# Shaping a minibinder against THEM6

This site on the protein THEM6 mixes oily side chains with charged groups and exposed backbone. The chemical problem is to cover the greasy surface without stripping water from polar atoms and leaving them unpartnered.

Target sequence: MIYLLLASFFKPRLPIVKPENALVMRVLPNDLDINIHMNNGRYLTICDLSRVDMFIRTGLAKTMYKEGWIPVVSEHTMKYKKPLNPFQKYEVTMQITGWDEKSFHMIHTFLVNGKVMAEGTSFGCVLSKSGVIPPEKVMETVTRRLEAKNAGR

Starting binder, 80 residues: GVLEELLRILARFMRPLADGSEDVEEVYVEFASEMRSVLKVDDDDDDDDDDEYFLAYVFLILYIQMFHSYLQEERRRRRQ

Backbone model:
């Protein structure tokens, strides 16, 4: 897990508009439950890694850090279609699909050879000492920061 | 240093989140306020001396999300 997070700093950047990422992983022995399949709680942990990977690569993590904001997950659901087996290679993808006044909306998909094994939806809020930062302001702030860096000033 | 302060703040707020506080948003808002006081980033006075703090921030937000996901999964199991 630590290695996956550190690797995000060396991966190609992602666009801030409708960002998508993917992590390629393998089911390891410590990921298994008593049924010798990937533990359901582990899917949520992998989604969290995928989310932080996207935050790093889009510039959202640095922006929130500089602003003193904390991203939190307010809701997360998972639908398990087919189990992941020991040592199976899988891909987890994530997309920000949109937002409302309070929360970002994200989808997560676990794939083996293109076949959907599990799907998730998560809602994320950005918090400050003054309360919830609306997603539109978050996007405006990160966009302004990225534009300033691209101008090379 | 910063890691010790972040762990102290995390420990302080883990109990309210684990007890199933009805106002999770208020707990996170208070937590964010405490985190900001420790992670205070100058308005670009120190352009690169905070890389260690940024890395600590990244690990902390991952940990917060993982803990919250764990609590949500526990609540779903109990409701099924």
């Amino acid at each position: 897990m630590i290695y996956l997070l550190l690797a995000s700093f060396f991966k190609p950047r992602l666009p801030i508009v409708k960002p998508e990422n993917a992590l390629v992983m393998r089911v390891l022995p410590n990921d298994l439950d008593i049924n010798i399949h990937m533990n359901n709680g582990r899917y949520l942990t992998i989604c969290d890694l995928s989310r932080v990977d996207m935050f790093i690569r889009t510039g959202l993590a640095k922006t929130m850090y500089k602003e003193g904001w904390i991203p939190v997950v307010s809701e997360h659901t998972m639908k398990y279609k087919k189990p992941l087996n020991p040592f199976q290679k899988y891909e987890v993808t994530m997309q920000i699909t949109g937002w409302d006044e309070k929360s970002f909306h994200m989808i997560h998909t676990f794939l083996v050879n293109g076949k959907v094994m599990a799907e998730g939806t998560s809602f994320g809020c950005v918090l400050s000492k003054s309360g919830v930062i609306p997603p539109e302001k978050v996007m405006e702030t990160v966009t302004r920061r990225l534009e300033a860096k691209n101008a090379g000033r | 240093g910063v890691l010790e302060e972040l762990l102290r703040i995390l420990a302080r707020f883990m109990r309210p989140l684990a007890d199933g506080s009805e106002d999770v948003e208020e707990v996170y808002v208070e937590f964010a306020s405490e985190m900001r006081s420790v992670l205070k980033v100058d308005d670009d006075d120190d352009d690169d001396d905070d890389d260690e703090y940024f890395l600590a921030y990244v690990f902390l937000i991952l940990y917060i999300q993982m803990f919250h996901s764990y609590l949500q999964e526990e609540r779903r199991r109990r409701r099924q």

Every structure and binding outcome here is computed rather than measured. Each trial mutates the running best, the best binder so far, and residues belong to the binder unless identified as the target's.

## Trial 1: Y57W

Q: Compare the Y57W variant with the starting design: which is predicted to bind more tightly?

A: The Y57W variant, which becomes the running best. The starting design has no reliable placement on the target, whereas W57, in helix 3, rests against target A61, M64, Y65 and P71. The larger tryptophan ring probably anchors the helix by covering more of this hydrophobic patch.

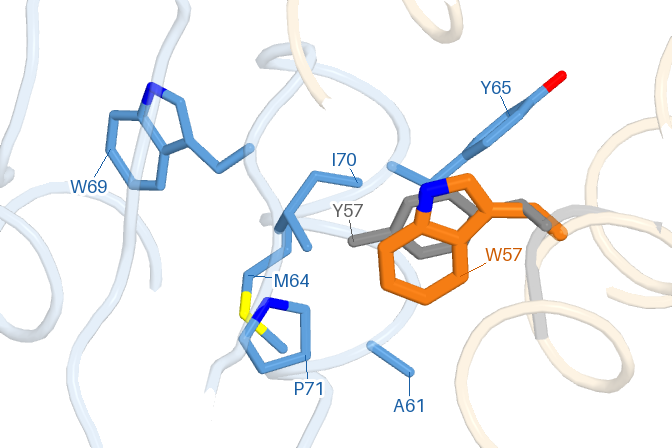
Y57W, with the old side chain gray, the new one orange, and target residues including A61, M64, Y65 and P71 blue. Dashes in these pictures mark polar contacts in a single prediction; the text follows the consensus of the predictions, so the two can differ.

## Trial 2: M66F and S69R

Q: Is the variant with M66F and S69R predicted to be a poorer binder than the running best?

A: Yes, a poorer binder. In helix 3, M66 lies against target M1, T45 and D48, and S69 hydrogen-bonds to that same aspartate. The variant has no convincing fit. Both replacements are bulkier and may crowd this region, though their effects cannot be separated.

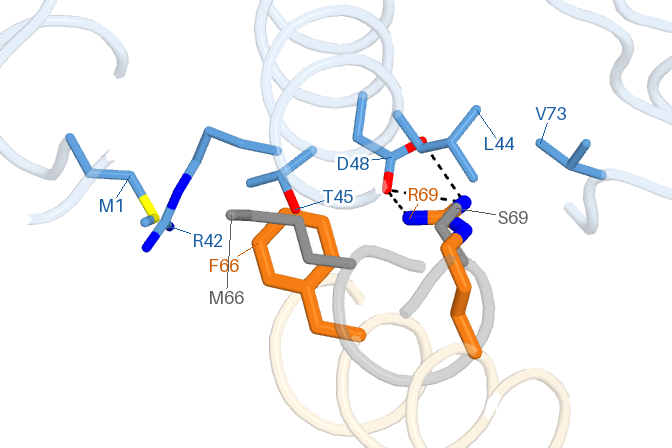
M66F and S69R near target M1, L44, T45 and D48.

## Trial 3: V29L and H68N

Q: Assume V29L and H68N are introduced. Is binding predicted to drop?

A: Yes, it is predicted to drop. V29, in helix 2, touches target K129, while H68, in helix 3, has no steady target partner. With both mutated, the binder's placement becomes uncertain, and the contacts do not reveal which is responsible.

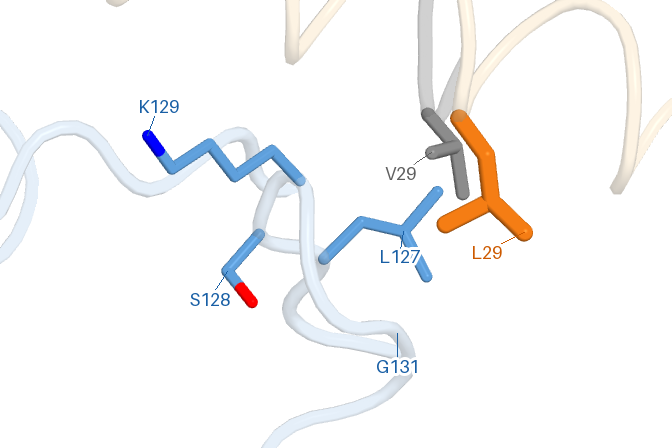
V29L beside target L127, S128 and K129.

## Trial 4: E25D and I61Q

Q: Which is expected to bind more tightly, the running best or the variant with E25D and I61Q?

A: The running best, by far. E25, in helix 2, forms a salt bridge with target K102 and touches target L127, while I61, in helix 3, meets target I70 and P71. The variant finds no dependable fit. Aspartate shortens the acid's reach, and glutamine puts a polar amide against nonpolar surface, so either could contribute.

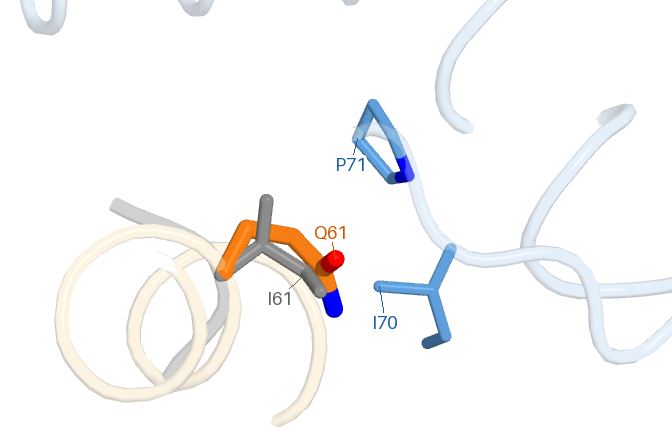
I61Q beside target I70 and P71.

## Trial 5: V41E and V58F

Q: Do V41E and V58F make a poorer predicted binder?

A: Yes, a far poorer one. Loop residue V41 leans on target K66, and V58, in helix 3, sits against target L5 and I56. The mutated binder cannot be placed reliably. Phenylalanine may be too large for the valine's space, or glutamate may disturb an already acidic loop.

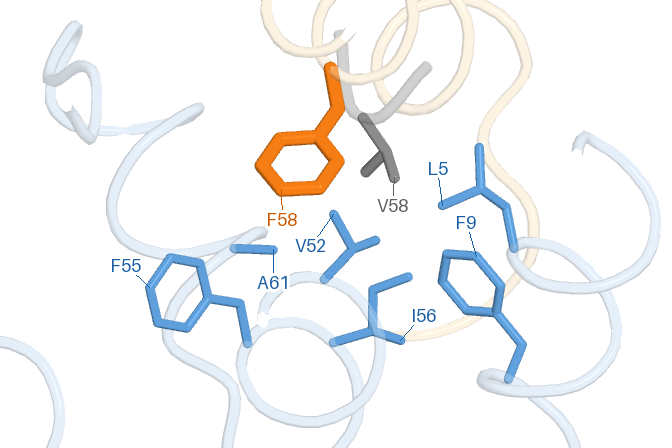
V58F among target L5, F9, V52 and I56.

## Trial 6: D51N and L62F

Q: Suppose D51N and L62F are introduced. Is binding predicted to fall?

A: No, it is predicted to stay about level, and neither is kept. Loop position 51 grazes target K62 before, and target K62 and Y65 after. In helix 3, F62 keeps leucine's contacts with target L5, D48, L49 and V52, while nearby packing shifts. The ring seems to be accommodated without net benefit.

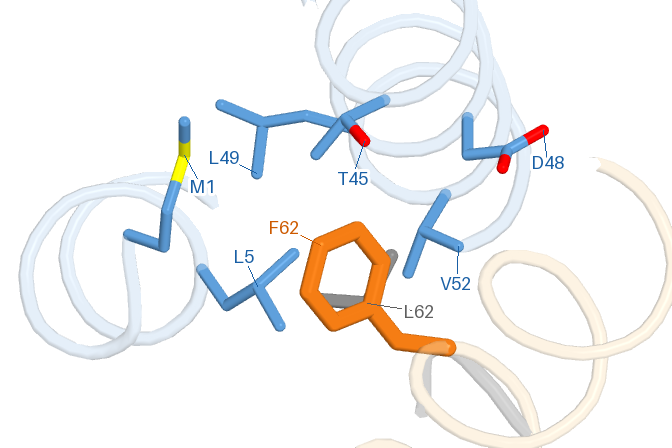
L62F among target L5, D48, L49 and V52.

## Trial 7: F59M and S69P

Q: Compare the variant carrying F59M and S69P with the running best: which has the tighter modelled binding?

A: The running best, by a wide margin. In helix 3, F59 covers target L5 and S69 hydrogen-bonds to target D48. The variant has no trustworthy bound arrangement. Proline removes the hydroxyl and tends to break helices, making it a plausible cause, although losing the aromatic ring may also matter.

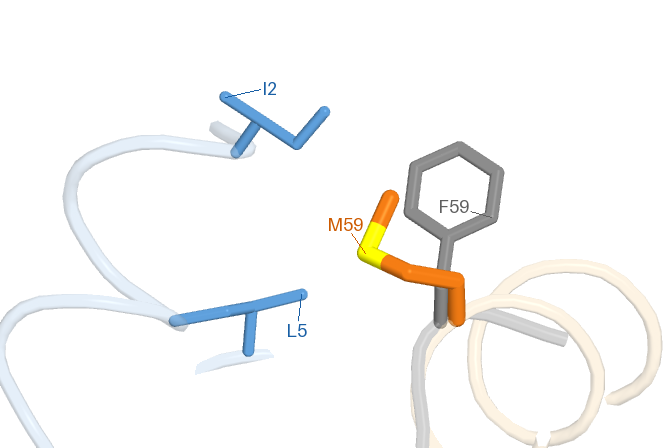
F59M beside target I2 and L5.

## Trial 8: A32M

Q: Is the A32M variant expected to be a poorer binder?

A: Yes, far poorer. A32, in helix 2, nestles against target I70 and S128, and with methionine there the binder has no clear placement. The long side chain probably does not fit this close approach.

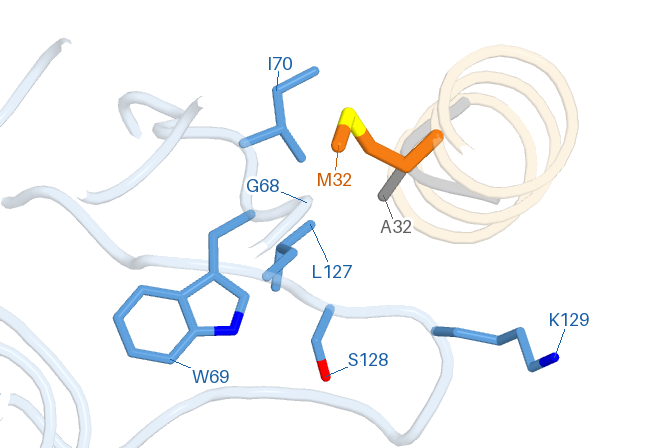
A32M near target G68, W69, I70 and S128.

## Trial 9: D45E

Q: If D45E is introduced, is binding predicted to drop?

A: No, it is predicted to hold roughly steady, and D45 stays. This loop residue makes a backbone hydrogen bond with target K66, whereas E45 has no lasting contact. Binder R36 also loses its hydrogen bond to the backbone of target E67. These bonds appear to contribute little.

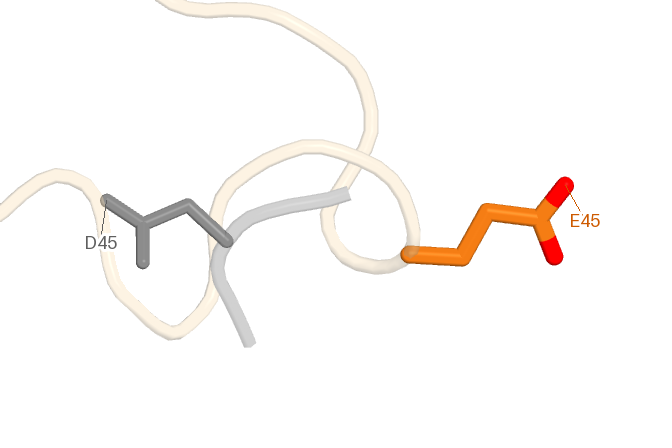
D45E, with the old binder laid onto the new pose and no target residue close enough to draw.

## Trial 10: S33D and L55R

Q: Which is predicted to bind more tightly, the running best or the variant with S33D and L55R?

A: The variant, by a large margin, and it becomes the running best. In helix 2, S33 only brushes target K129, but D33 presses against it and forms a salt bridge. In helix 3, R55 retains leucine's contact with target F9, which binder V58 now also reaches. Some contacts lapse, including that of W57 with target P71. The new charge pair is an attractive explanation, but neither mutation is tested alone.

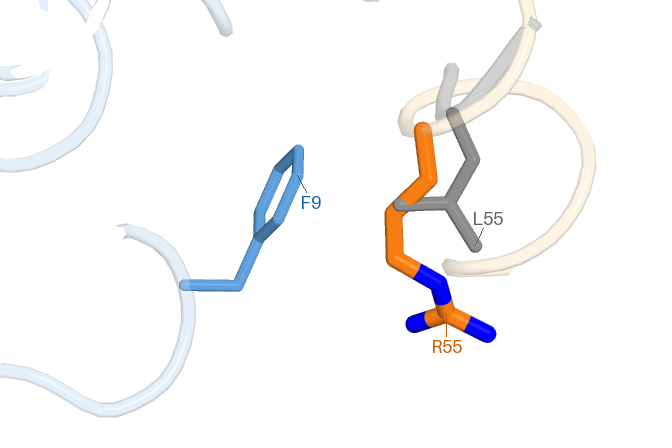
L55R beside target F9.

## Trial 11: V29L and M66F

Q: Is the variant with V29L and M66F a poorer binder in the prediction?

A: Yes, much poorer. V29 now touches target L127, S128 and K129, and M66 meets target M1, T45 and D48. The variant has no credible fit. A rigid ring may be unable to follow the surface as flexible methionine does, but both mutations have appeared in losing pairs, so the cause remains open.

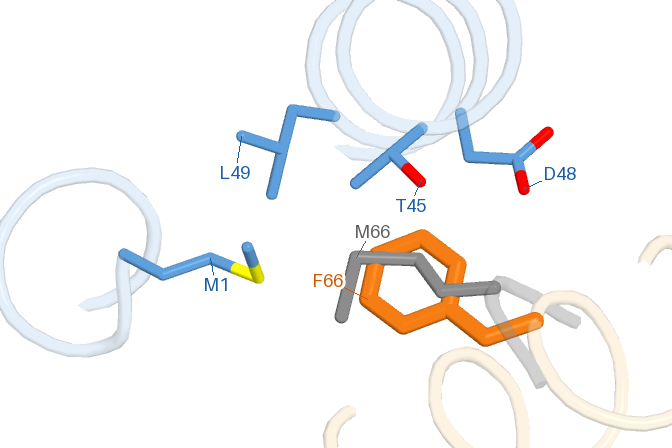
M66F among target M1, T45, D48 and L49.

## Trial 12: E25V

Q: Assume E25V is introduced. Is binding predicted to weaken?

A: Yes, it is predicted to weaken. Valine preserves this helix 2 contact with target L127 but cannot form glutamate's salt bridge with target K102. The loss of negative charge or of reach may account for the decline.

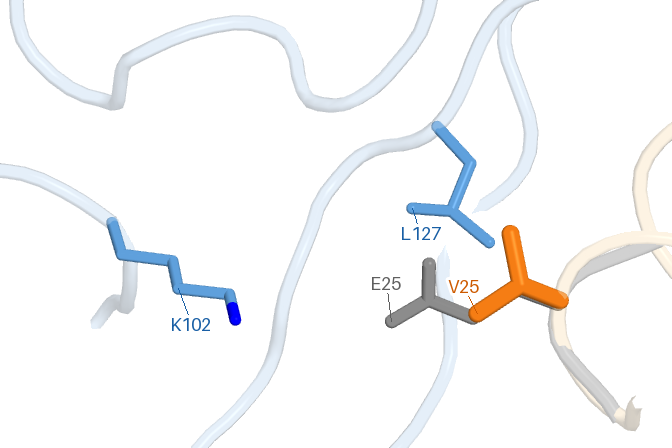
E25V with target K102 and L127.

## Trial 13: Y28A and A32N

Q: Compare the variant carrying Y28A and A32N with the running best: which is predicted to hold more tightly?

A: Neither; they look equivalent, so the running best stands. In helix 2, trimming Y28 keeps contact with target I70 but gives up target V72. N32 still touches target I70 and adds a hydrogen bond to the backbone of target W69. Elsewhere, losses include E25's salt bridge. Gains and losses may cancel.

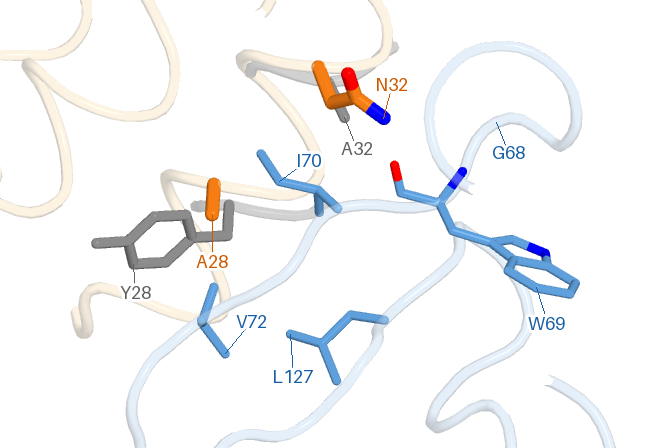
Y28A and A32N near target W69, I70 and V72.

## Trial 14: Y28E and D48Q

Q: Do Y28E and D48Q give a poorer predicted binder?

A: Yes, a far poorer one. Y28 covers target I70 and V72, while the binder's D48, in a loop, only skims target K62. The variant lacks a reliable placement. Since alanine at 28 is tolerated alongside A32N, putting charge against this hydrophobic strand is a likelier problem than losing the ring, though D48Q cannot be excluded.

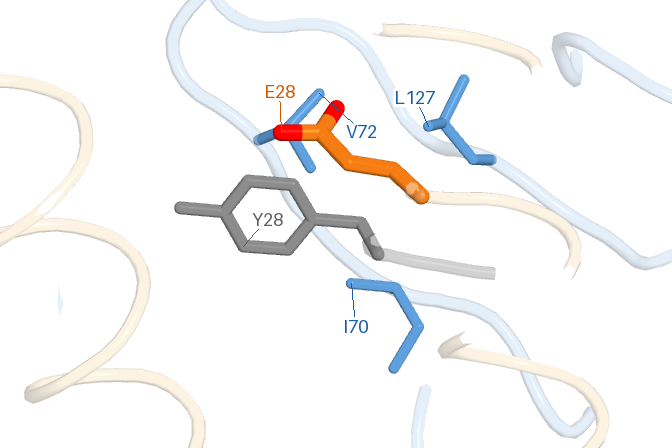
Y28E near target I70, V72 and L127.

## Trial 15: Q65F

Q: Suppose Q65F is introduced. Is binding predicted to drop?

A: Yes, it is predicted to drop steeply. Q65, in helix 3, hydrogen-bonds to the backbone of target P71. Phenylalanine trades that bond for packing against target D48, R51, V52, F55, P71, V72 and V73. Meanwhile, Y28 leaves target I70 and D33 loses its salt bridge with target K129. Despite its broad contact, the ring may leave a backbone group unpartnered and nudge helix 2 out of place.

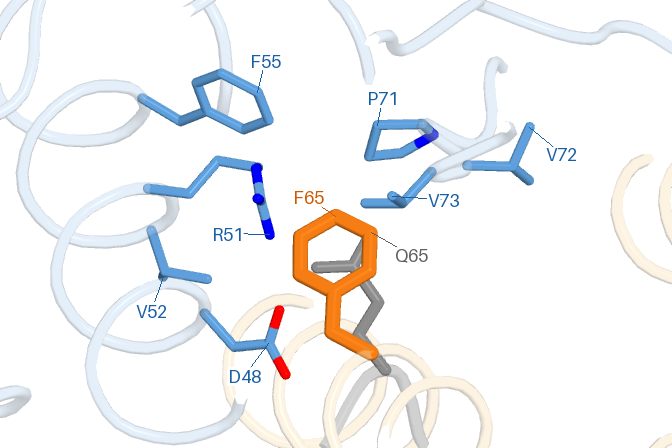
Q65F among target D48, R51, F55, P71 and V73.

## Trial 16: V29L and A32N

Q: Which has the tighter computed binding, the running best or the variant with V29L and A32N?

A: The variant, which becomes the running best. In helix 2, L29 keeps contact with target L127 and S128 but leaves target K129. N32 retains target I70 and adds hydrogen bonds to the backbone of target G68 and W69, which alanine and methionine side chains cannot donate. Those bonds may explain the gain, although the mutations are not isolated. E25's salt bridge disappears, so it seems dispensable here. The result also shifts suspicion toward V29L's earlier partners, H68N and M66F.

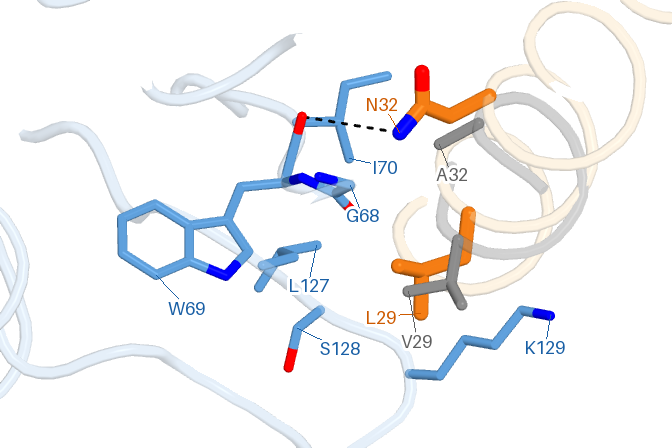
V29L and A32N near target G68, W69, I70, L127 and S128.

## Trial 17: Y53K and L62V

Q: Is the variant with Y53K and L62V predicted to be a poorer binder?

A: No, an equivalent one, and it is not carried forward. In helix 3, position 53 only grazes target Y65 with either side chain. V62 keeps target L5 and V52 but no longer reaches target D48 or L49. Binder M66 picks up target L49, perhaps compensating.

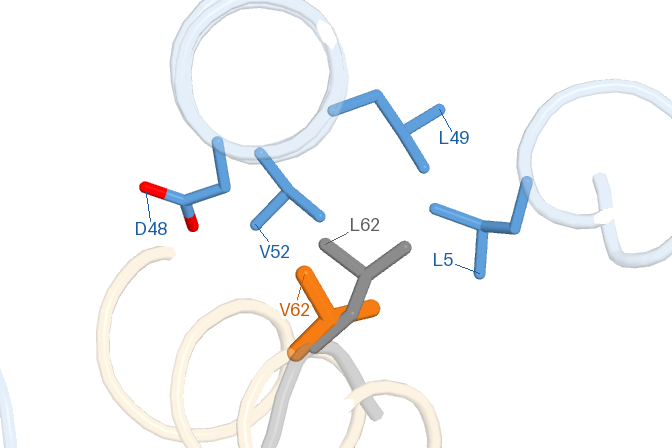
L62V with target L5, D48, L49 and V52.

## What this target wants

The best design overall carries V29L, A32N, S33D, L55R and Y57W. It has a confidently modelled interface and is predicted to bind far better than the start.

Final sequence: GVLEELLRILARFMRPLADGSEDVEEVYLEFNDEMRSVLKVDDDDDDDDDDEYFRAWVFLILYIQMFHSYLQEERRRRRQ

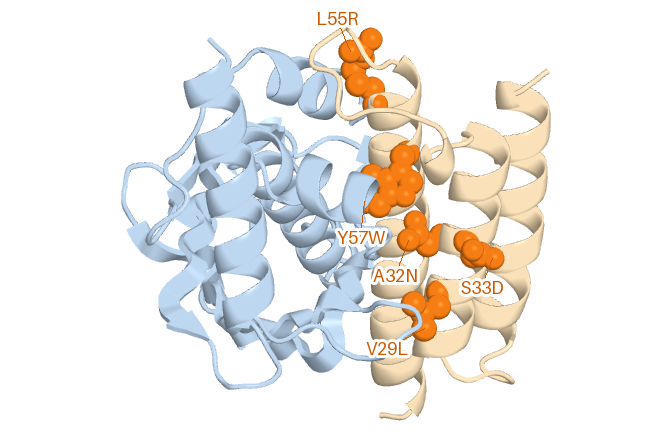
The final complex, with the target pale blue, the binder pale orange and side chains that differ from the start as orange spheres.

The predictions favor a hydrophobic face on helix 3. Tryptophan at 57, against target M64 and Y65, is the only gain traced to a single mutation. F54, V58, F59, I61, L62 and M66 extend that face, and position 62 appears to accept smaller or larger nonpolar side chains. R55 lies against target F9. On helix 2, Y28 and L29 cover target I70, V72 and L127.

They also favor well-placed polar groups: amides at 32 and 65 for the target's backbone, serine at 69 for target D48, aspartate at 33 for target K129, and glutamate over valine at 25. The support for 32, 33 and 69 comes from paired mutations.

The clearest things to avoid are methionine at 32 and phenylalanine at 65. With less certainty, the predictions disfavor phenylalanine at 58 or 66, glutamate at 28, glutamine at 61, and proline or arginine at 69. Extra bulk seems useful only where there is room for it and polar partners stay satisfied.